Fitting a 66-residue minibinder to a bacterial histidine kinase

This site posed a problem of mixed chemistry: its strands carried glutamates among hydrophobic side chains, beside a loop that was partly polar and partly greasy. A binder had to cover the nonpolar surface without stranding charges away from water. No experimental measurements went into this, so every structure and outcome is a computational prediction.

Target sequence: MIDFIARNFQDNHLAGLLIGKYYRAKELGLELIFDPACFVDRLPTALSHNEWISIVGNLLDNAYNASLRQPQGSKQIECLINSDGQEVIIEIADQGCGIDEALRDRIFERGVTSSASKDHGIGLWLVRSYVEQAGGSIVVENNIPFGTIFTLYIPLTRDEHHG

Starting binder: MTEEELEKYRSGERLIRHTEKLLGFFLSGELTQAETRAHAEELKRNHPFHPDYVDAFKARVDRLAQ

Folding the sequences together gives this model.
């Protein structure tokens, strides 16, 4: 696993975060699975390294918490982080407790929690704030057979063009 | 590329990944044909740019189930 992360993520701060989160998942009885297509040469310049750490770290923590609240679900969290030279795509999928459809538009609001949230409703708010700062977007979808998928599109620069 | 064209492209890429995962659960026996079709209907609602793709996927599942 460490060799995979080191080969496919050229930024040392991101690689260090992912290694740490991989072992943190194991401590929690979870498994962080990296998609074979994971690859990032360089990070978008619109965000600092600390802001990148916050995005990825908060998404993974959210997935871990959701998985721990679903005792019958898979303990696997799937992570795809890929750059195609125009944008970075982040997809994090869990088979946790899921998000009530009525709350889906509110999960990024500061202080919004569906229960006794461990992050006090701040982690996803920060994610949205940084994604918007970078000119990116967020999509939330139901996972199969249950759980949640977060997909983020973050351009390398704010004037990205896609053909 | 317009915002609509970009969303259509991105939605299509997500849909392909989701249907590949859904097919895997069907083929492994973790989901029945009926459960697989129900998930496909949800995907169709959430991916309105690609209704024909989802209908073709459901037809494939039906053929594989016989």

The binder's first helix supplied most of the starting contacts, with help from the second helix and a loop. A script chose the edits, applying each set to the running best. Edited positions always belong to the binder.

Step 1. The edits were Arg10 to Met and Arg14 to Leu, both in the first helix. Arg10 had formed a salt bridge with the target's Glu87 and lain against Tyr153. Arg14 had covered the target's Val139 and Thr151, paired with Glu141 and hydrogen-bonded to Tyr153. I'd call this pair a heavy loser for predicted binding. The variant could not be placed reliably, probably because neither hydrophobic replacement could complement a glutamate.

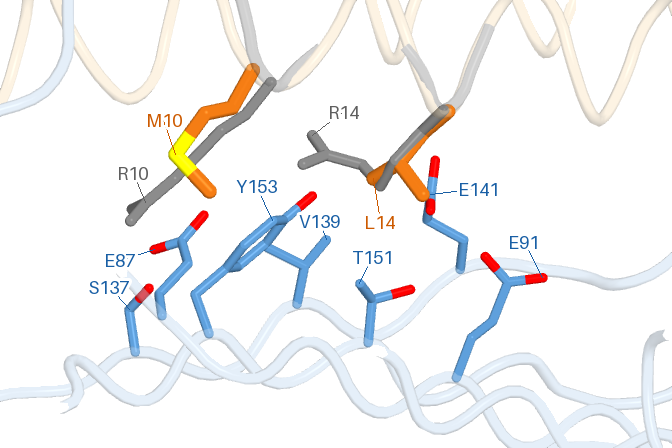
Arg10 to Met and Arg14 to Leu, overlaid on the earlier pose near target Glu87, Glu141 and Tyr153, with old side chains gray, new ones orange and target residues blue. Only one of the repeated predictions is pictured each time, with dashes for its possible hydrogen bonds; the text goes by what most predictions agree on, which may be fewer bonds.

Step 2. Arg10 went to Thr and Arg14 to Lys, changing the same partners of the target's Glu87, Glu141 and Tyr153. Should these edits be adopted, the prediction ran, the target would be held far more weakly. No dependable arrangement emerged. Lysine kept the charge but lacked arginine's flat, hydrogen-bonding guanidinium, while threonine was probably too short to reach Glu87. Either could have been responsible.

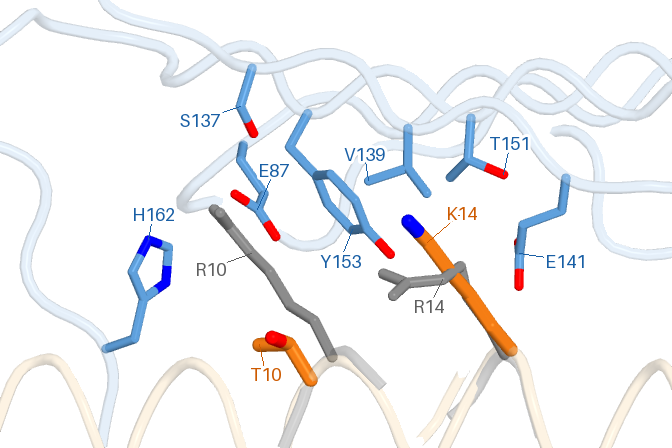
Arg10 to Thr and Arg14 to Lys on the earlier pose, with target Glu87, Val139, Glu141 and Tyr153.

Step 3. Met1 went to Leu at the N-terminus, and Leu43 to Arg in the second helix. Neither original had touched the target consistently. Predicted engagement of the target waned, and the binding geometry became uncertain. The contacts did not explain this, though a charge at position 43 might have disturbed the binder's own packing.

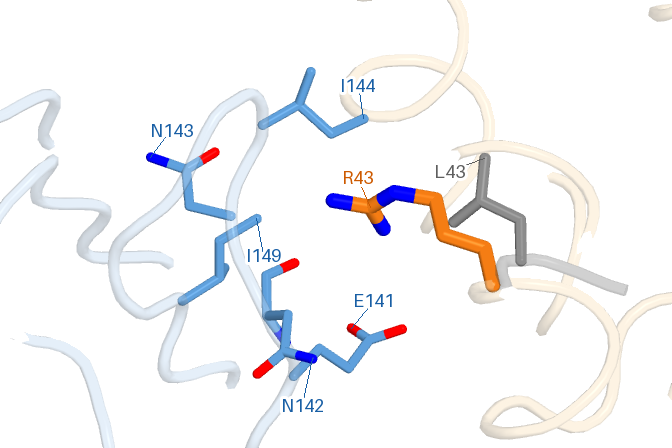
Leu43 to Arg on the earlier pose, with target Glu141, Asn142, Asn143 and Ile144.

Step 4. Arg14 went to Met and Lys21 to Asp. Arg14 had spanned the target's strands around Glu141, while Lys21, further along the helix, had paired with the target's Glu78 and hydrogen-bonded to Asn143. The change seemed to hurt predicted binding badly, leaving no credible complex. It removed positive charge at both positions, and Asp21 would likely have repelled Glu78.

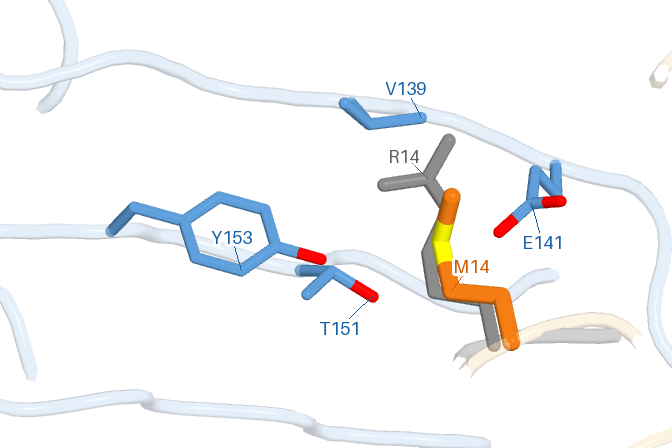
Arg14 to Met on the earlier pose, with target Val139, Glu141, Thr151 and Tyr153.

Step 5. Leu6 went to Ser and Leu22 to Tyr, both in the first helix. Leu6 had made no lasting target contact, whereas Leu22 had rested on Ile144 in the target's loop. The computed effect on binding was strongly unfavorable, and the binder's position was unresolved. Tyrosine may have crowded Ile144, or serine may have weakened the helix.

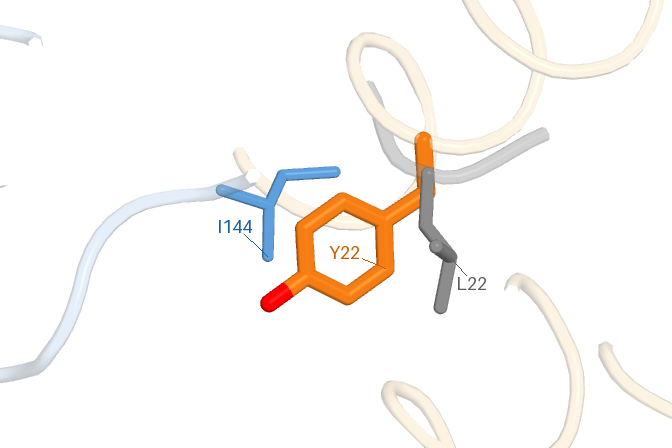
Leu22 to Tyr beside target Ile144.

Step 6. Arg10 went to Tyr and Arg17 to Val. Arg10 had paired with the target's Glu87, and Arg17, mid-helix, with its Asp35 and Glu91. I'd call these edits clear losers, with predicted binding far poorer and no trustworthy placement. Neither replacement could make a salt bridge, and valine is also a poor helix former, so several causes were plausible.

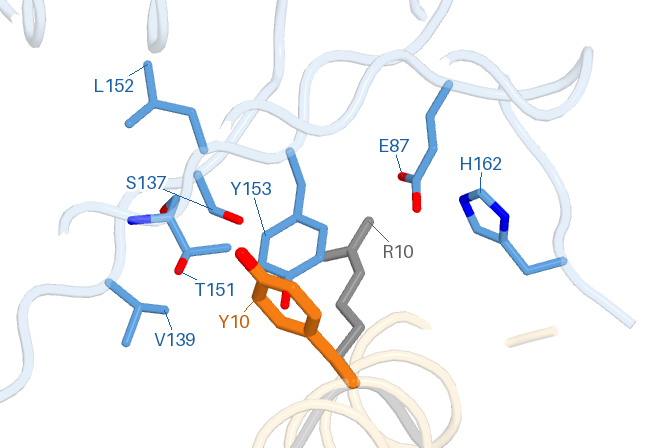
Arg10 to Tyr on the earlier pose, with target Glu87, Ser137 and Tyr153.

Step 7. Ile16 went to Gln and Leu27 to Lys, at first-helix positions with no stable target contact. With these edits adopted, the target was predicted to be held more tightly, and the variant became the running best. The new residues also stayed clear of the target, but the binder's His18 now nestled against the target's Ile149. The polar replacements may have subtly reseated the helix, though the contacts could not show how, or which edit mattered.

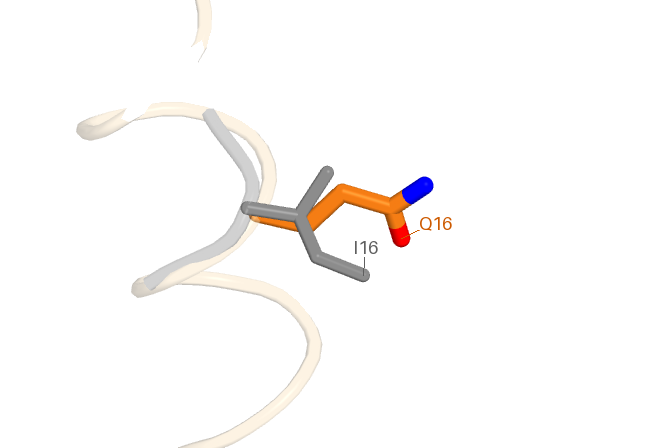
Ile16 to Gln, with no target residue near enough to draw.

Step 8. Arg10 went to Ser and Glu42 to Lys. In the running best, Arg10 had hydrogen-bonded to the target's Ser137 as well as meeting Glu87 and Tyr153. Glu42, in the second helix, had leaned on and hydrogen-bonded to the target's Asn142. Modelled engagement fell sharply, with no convincing binding mode. Serine probably lacked the reach, and lysine could not accept a hydrogen bond as glutamate could.

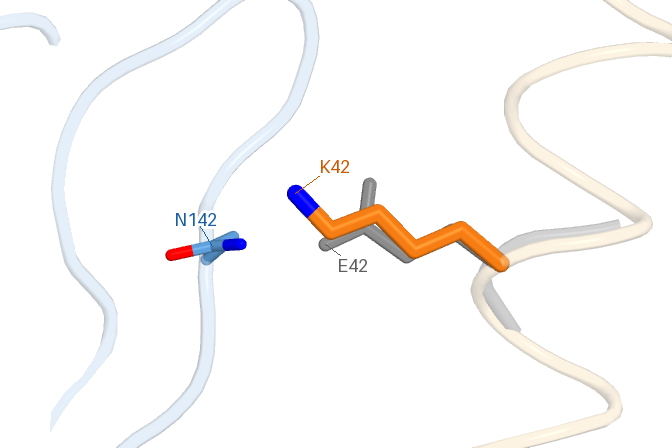
Glu42 to Lys on the earlier pose, beside target Asn142.

Step 9. Glu13 went to Gln and Phe25 to Leu, both in the first helix. Glu13 had had no regular target partner, while Phe25 had covered the target's Ile144 and Pro145. The change seemed to do almost nothing to predicted binding, so the running best stood. Gln13 remained out of contact, and Leu25 reached only Ile144. The binder's Arg10 lost its bond to Ser137, and its His18 came off Ile149. A smaller hydrophobe apparently sufficed at position 25.

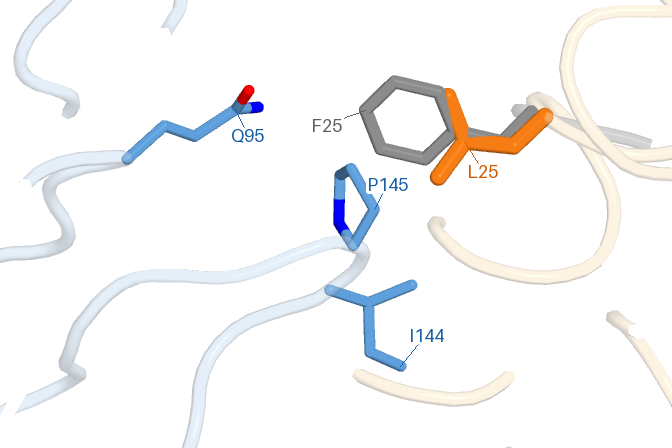
Phe25 to Leu, with target Gln95, Ile144 and Pro145.

Step 10. Arg10 went to Phe and His39 to Leu. Arg10 had met the target's Glu87, Ser137 and Tyr153, while His39, in the second helix, had sat against its Ile144 and Pro145. The predicted effect on binding was very unfavorable, and the complex was poorly defined. Leucine seemed chemically reasonable for that greasy patch, so I suspected phenylalanine, which offered Glu87 no polar partner.

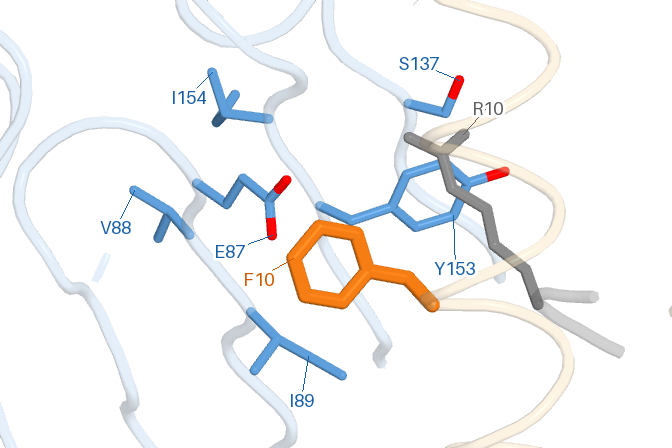
Arg10 to Phe, with target Glu87, Ile89, Ser137 and Tyr153.

Step 11. Leu22 went to Asn and Glu42 to Ser. Both had touched the target's loop, Leu22 at Ile144 and Glu42 at Asn142. I'd call this a major loser for computed binding, with no settled orientation. Asparagine would have put a polar amide against a hydrocarbon, and serine may have fallen short of Asn142.

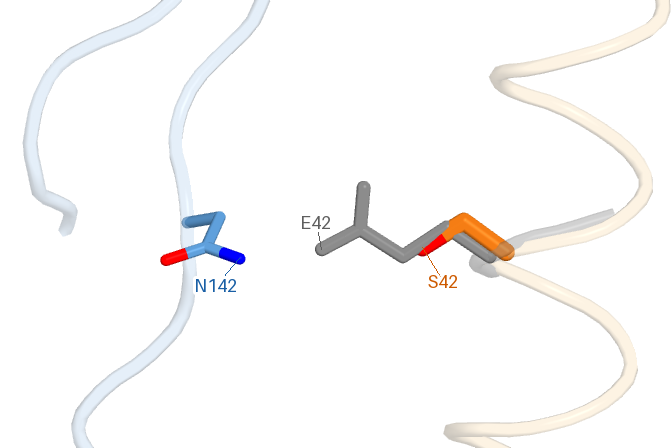
Glu42 to Ser on the earlier pose, beside target Asn142.

Step 12. Arg10 went to His and Phe25 to Leu. Arg10 had engaged the target's Glu87, Ser137 and Tyr153, and Phe25 its Ile144 and Pro145. Were these edits adopted, the target would be held about equally tightly in the prediction, so the running best stayed. His10 hydrogen-bonded to Glu87 and lay against Tyr153, and Leu25 again kept Ile144. A full salt bridge thus looked optional at position 10. Tyr10 had also offered a ring and a donor in step 6, but its greater length or the accompanying loss of Arg17 could explain the difference.

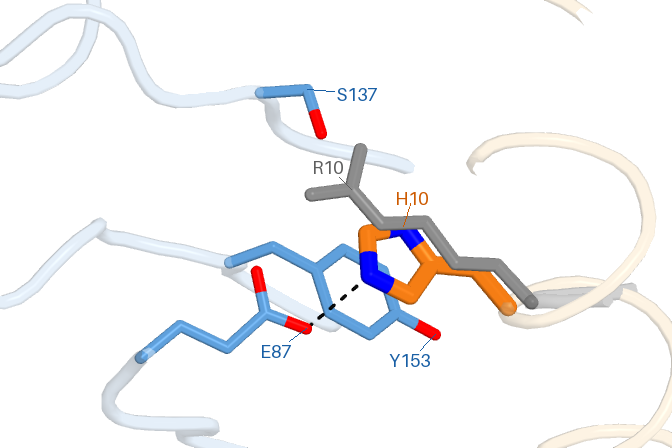
Arg10 to His, with target Glu87, Ser137 and Tyr153.

Step 13. Arg14 went to Tyr and His47 to Tyr. Both had converged on the target's Glu141, Arg14 through a salt bridge and His47 through a hydrogen bond from a binder loop. Predicted engagement dropped steeply, and no reliable structure of the complex resulted. The bulky, neutral rings probably fitted poorly around that carboxylate.

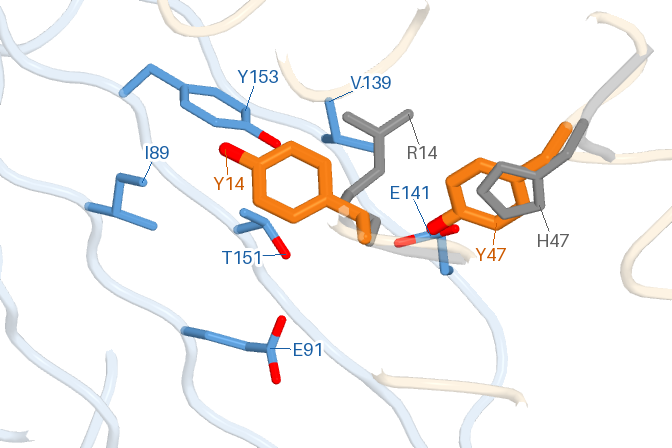
Arg14 to Tyr and His47 to Tyr on the earlier pose, with target Val139, Glu141, Thr151 and Tyr153.

Step 14. Arg17 went to Tyr and His39 to Val. In the running best, Arg17 had paired with the target's Glu91, and His39 had touched its Ile144 and Pro145. The change seemed to do severe harm to predicted binding, and the docking became doubtful. As in step 6, Glu91 lost its arginine partner, although a short, branched valine in the second helix could also have contributed.

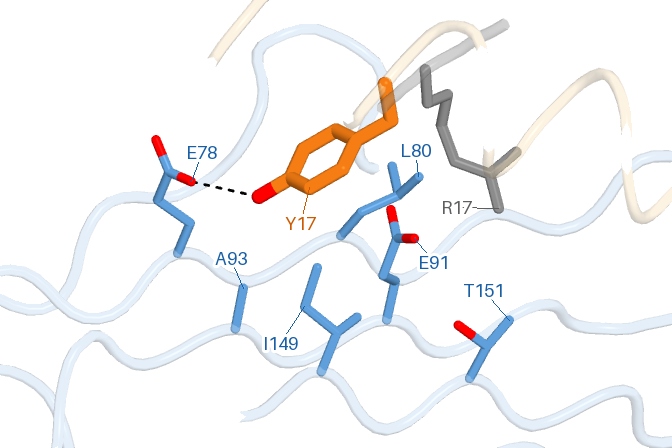
Arg17 to Tyr, with target Glu78, Leu80, Glu91 and Ile149.

Step 15. Phe25 went to Ser and His39 to Leu, changing residues that had shared the target's Ile144 and Pro145. The modelled effect on binding was unfavorable. Leu39 kept those contacts, but Ser25 drifted free. The binder's Lys21 gained contacts with the target's Glu78 and Glu91, and its Glu42 with Ile144, while hydrogen bonds from binder His18, Lys21 and Glu42 to Glu141, Asn143 and Asn142 respectively disappeared. Losing hydrophobic cover at position 25 may have let the interface slip.

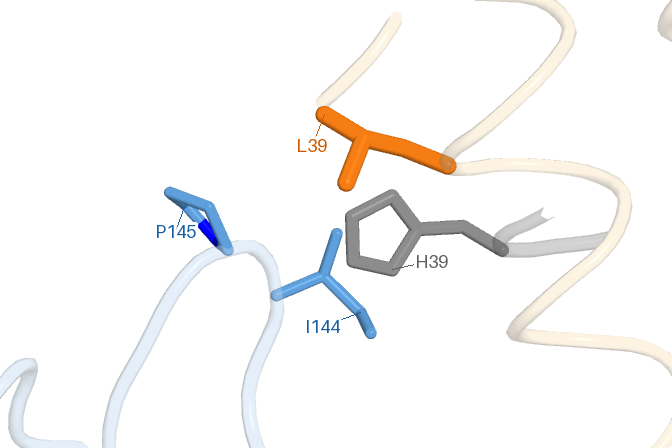
His39 to Leu beside target Ile144 and Pro145.

Step 16. His18 went to Arg and Glu20 to Gly, both in the first helix. His18 had hydrogen-bonded to the target's Glu141 and touched Ile149, while Glu20 had made no persistent contact. I'd call this pair a big winner for predicted binding, and it became the running best. Arg18 formed salt bridges with the target's Glu91 and Glu141 while staying against Ile149. Gly20 stayed off the target, and the binder's Glu42 stopped packing against Asn142. Arginine's reach and charge were the likeliest explanation, though removing Glu20 may also have helped near an acidic surface.

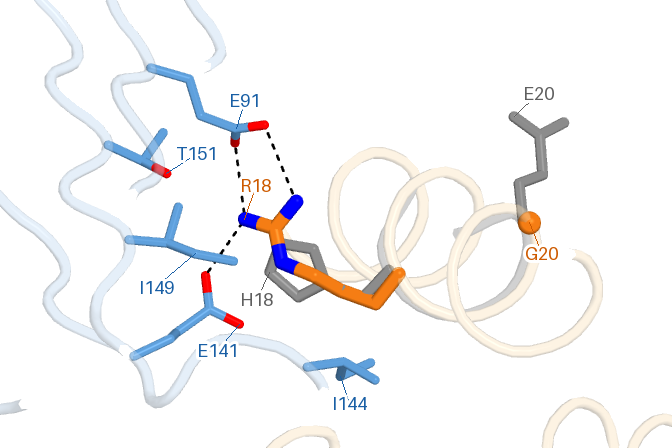
His18 to Arg and Glu20 to Gly, with target Glu91, Glu141 and Ile149.

Step 17. Arg14 went to Lys and Phe25 to Ile. Arg14 had met the target's Val139, Glu141, Thr151 and Tyr153, and Phe25 its Ile144 and Pro145. Should these edits be adopted, the calculation said, the target would be held much more weakly. Lys14 retained only the Glu141 salt bridge, and Ile25 only Ile144. Since Leu25 had given up Pro145 at little cost, I inferred that Arg14's packing and hydrogen bond were the larger loss, although isoleucine was never tested alone.

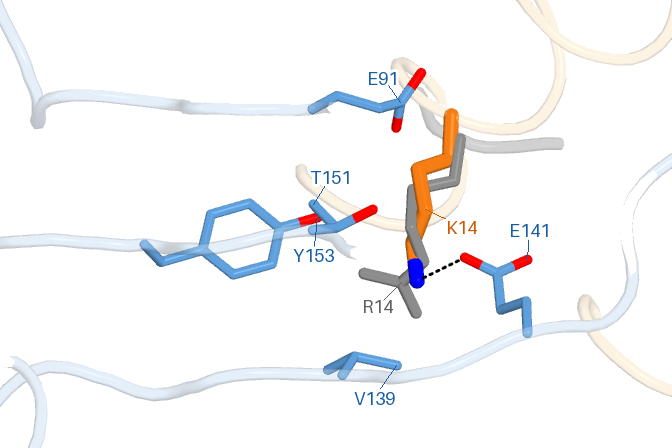
Arg14 to Lys, with target Val139, Glu141, Thr151 and Tyr153.

The overall best came from step 16, carrying Ile16 to Gln, His18 to Arg, Glu20 to Gly and Leu27 to Lys. It had a confidently modelled interface and was predicted to bind far better than the start.

Final binder: MTEEELEKYRSGERLQRRTGKLLGFFKSGELTQAETRAHAEELKRNHPFHPDYVDAFKARVDRLAQ

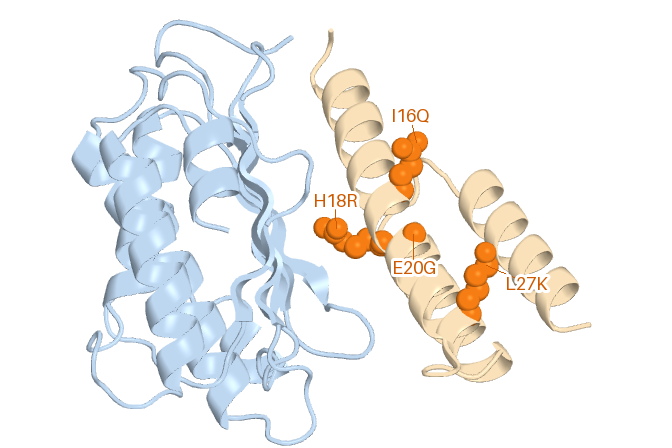
The whole final complex, with the target pale blue, the binder pale orange and side chains that differ from the start as orange spheres.

Since edits always came in pairs, single-position lessons remained inferences. Over the target's strands, the predictions favored long, positive side chains that could also cover nonpolar surface: binder Arg14 at Glu141, Val139, Thr151 and Tyr153, Arg17 at Glu91 and Leu80, and Arg18 at Glu91, Glu141 and Ile149. They also favored keeping binder Lys21 by Glu78 and Asn143, His47 by Glu141, and Arg or His at position 10 by Glu87 and Tyr153.

At the target's loop, they favored a nonpolar cover for Ile144 and Pro145, built from binder Leu22, Phe or Leu at 25, and His39, with Glu42 hydrogen-bonding to Asn142. They argued against neutral replacements at 14 and 17, even lysine at 14, an acid facing Glu78, and small polar side chains over Ile144.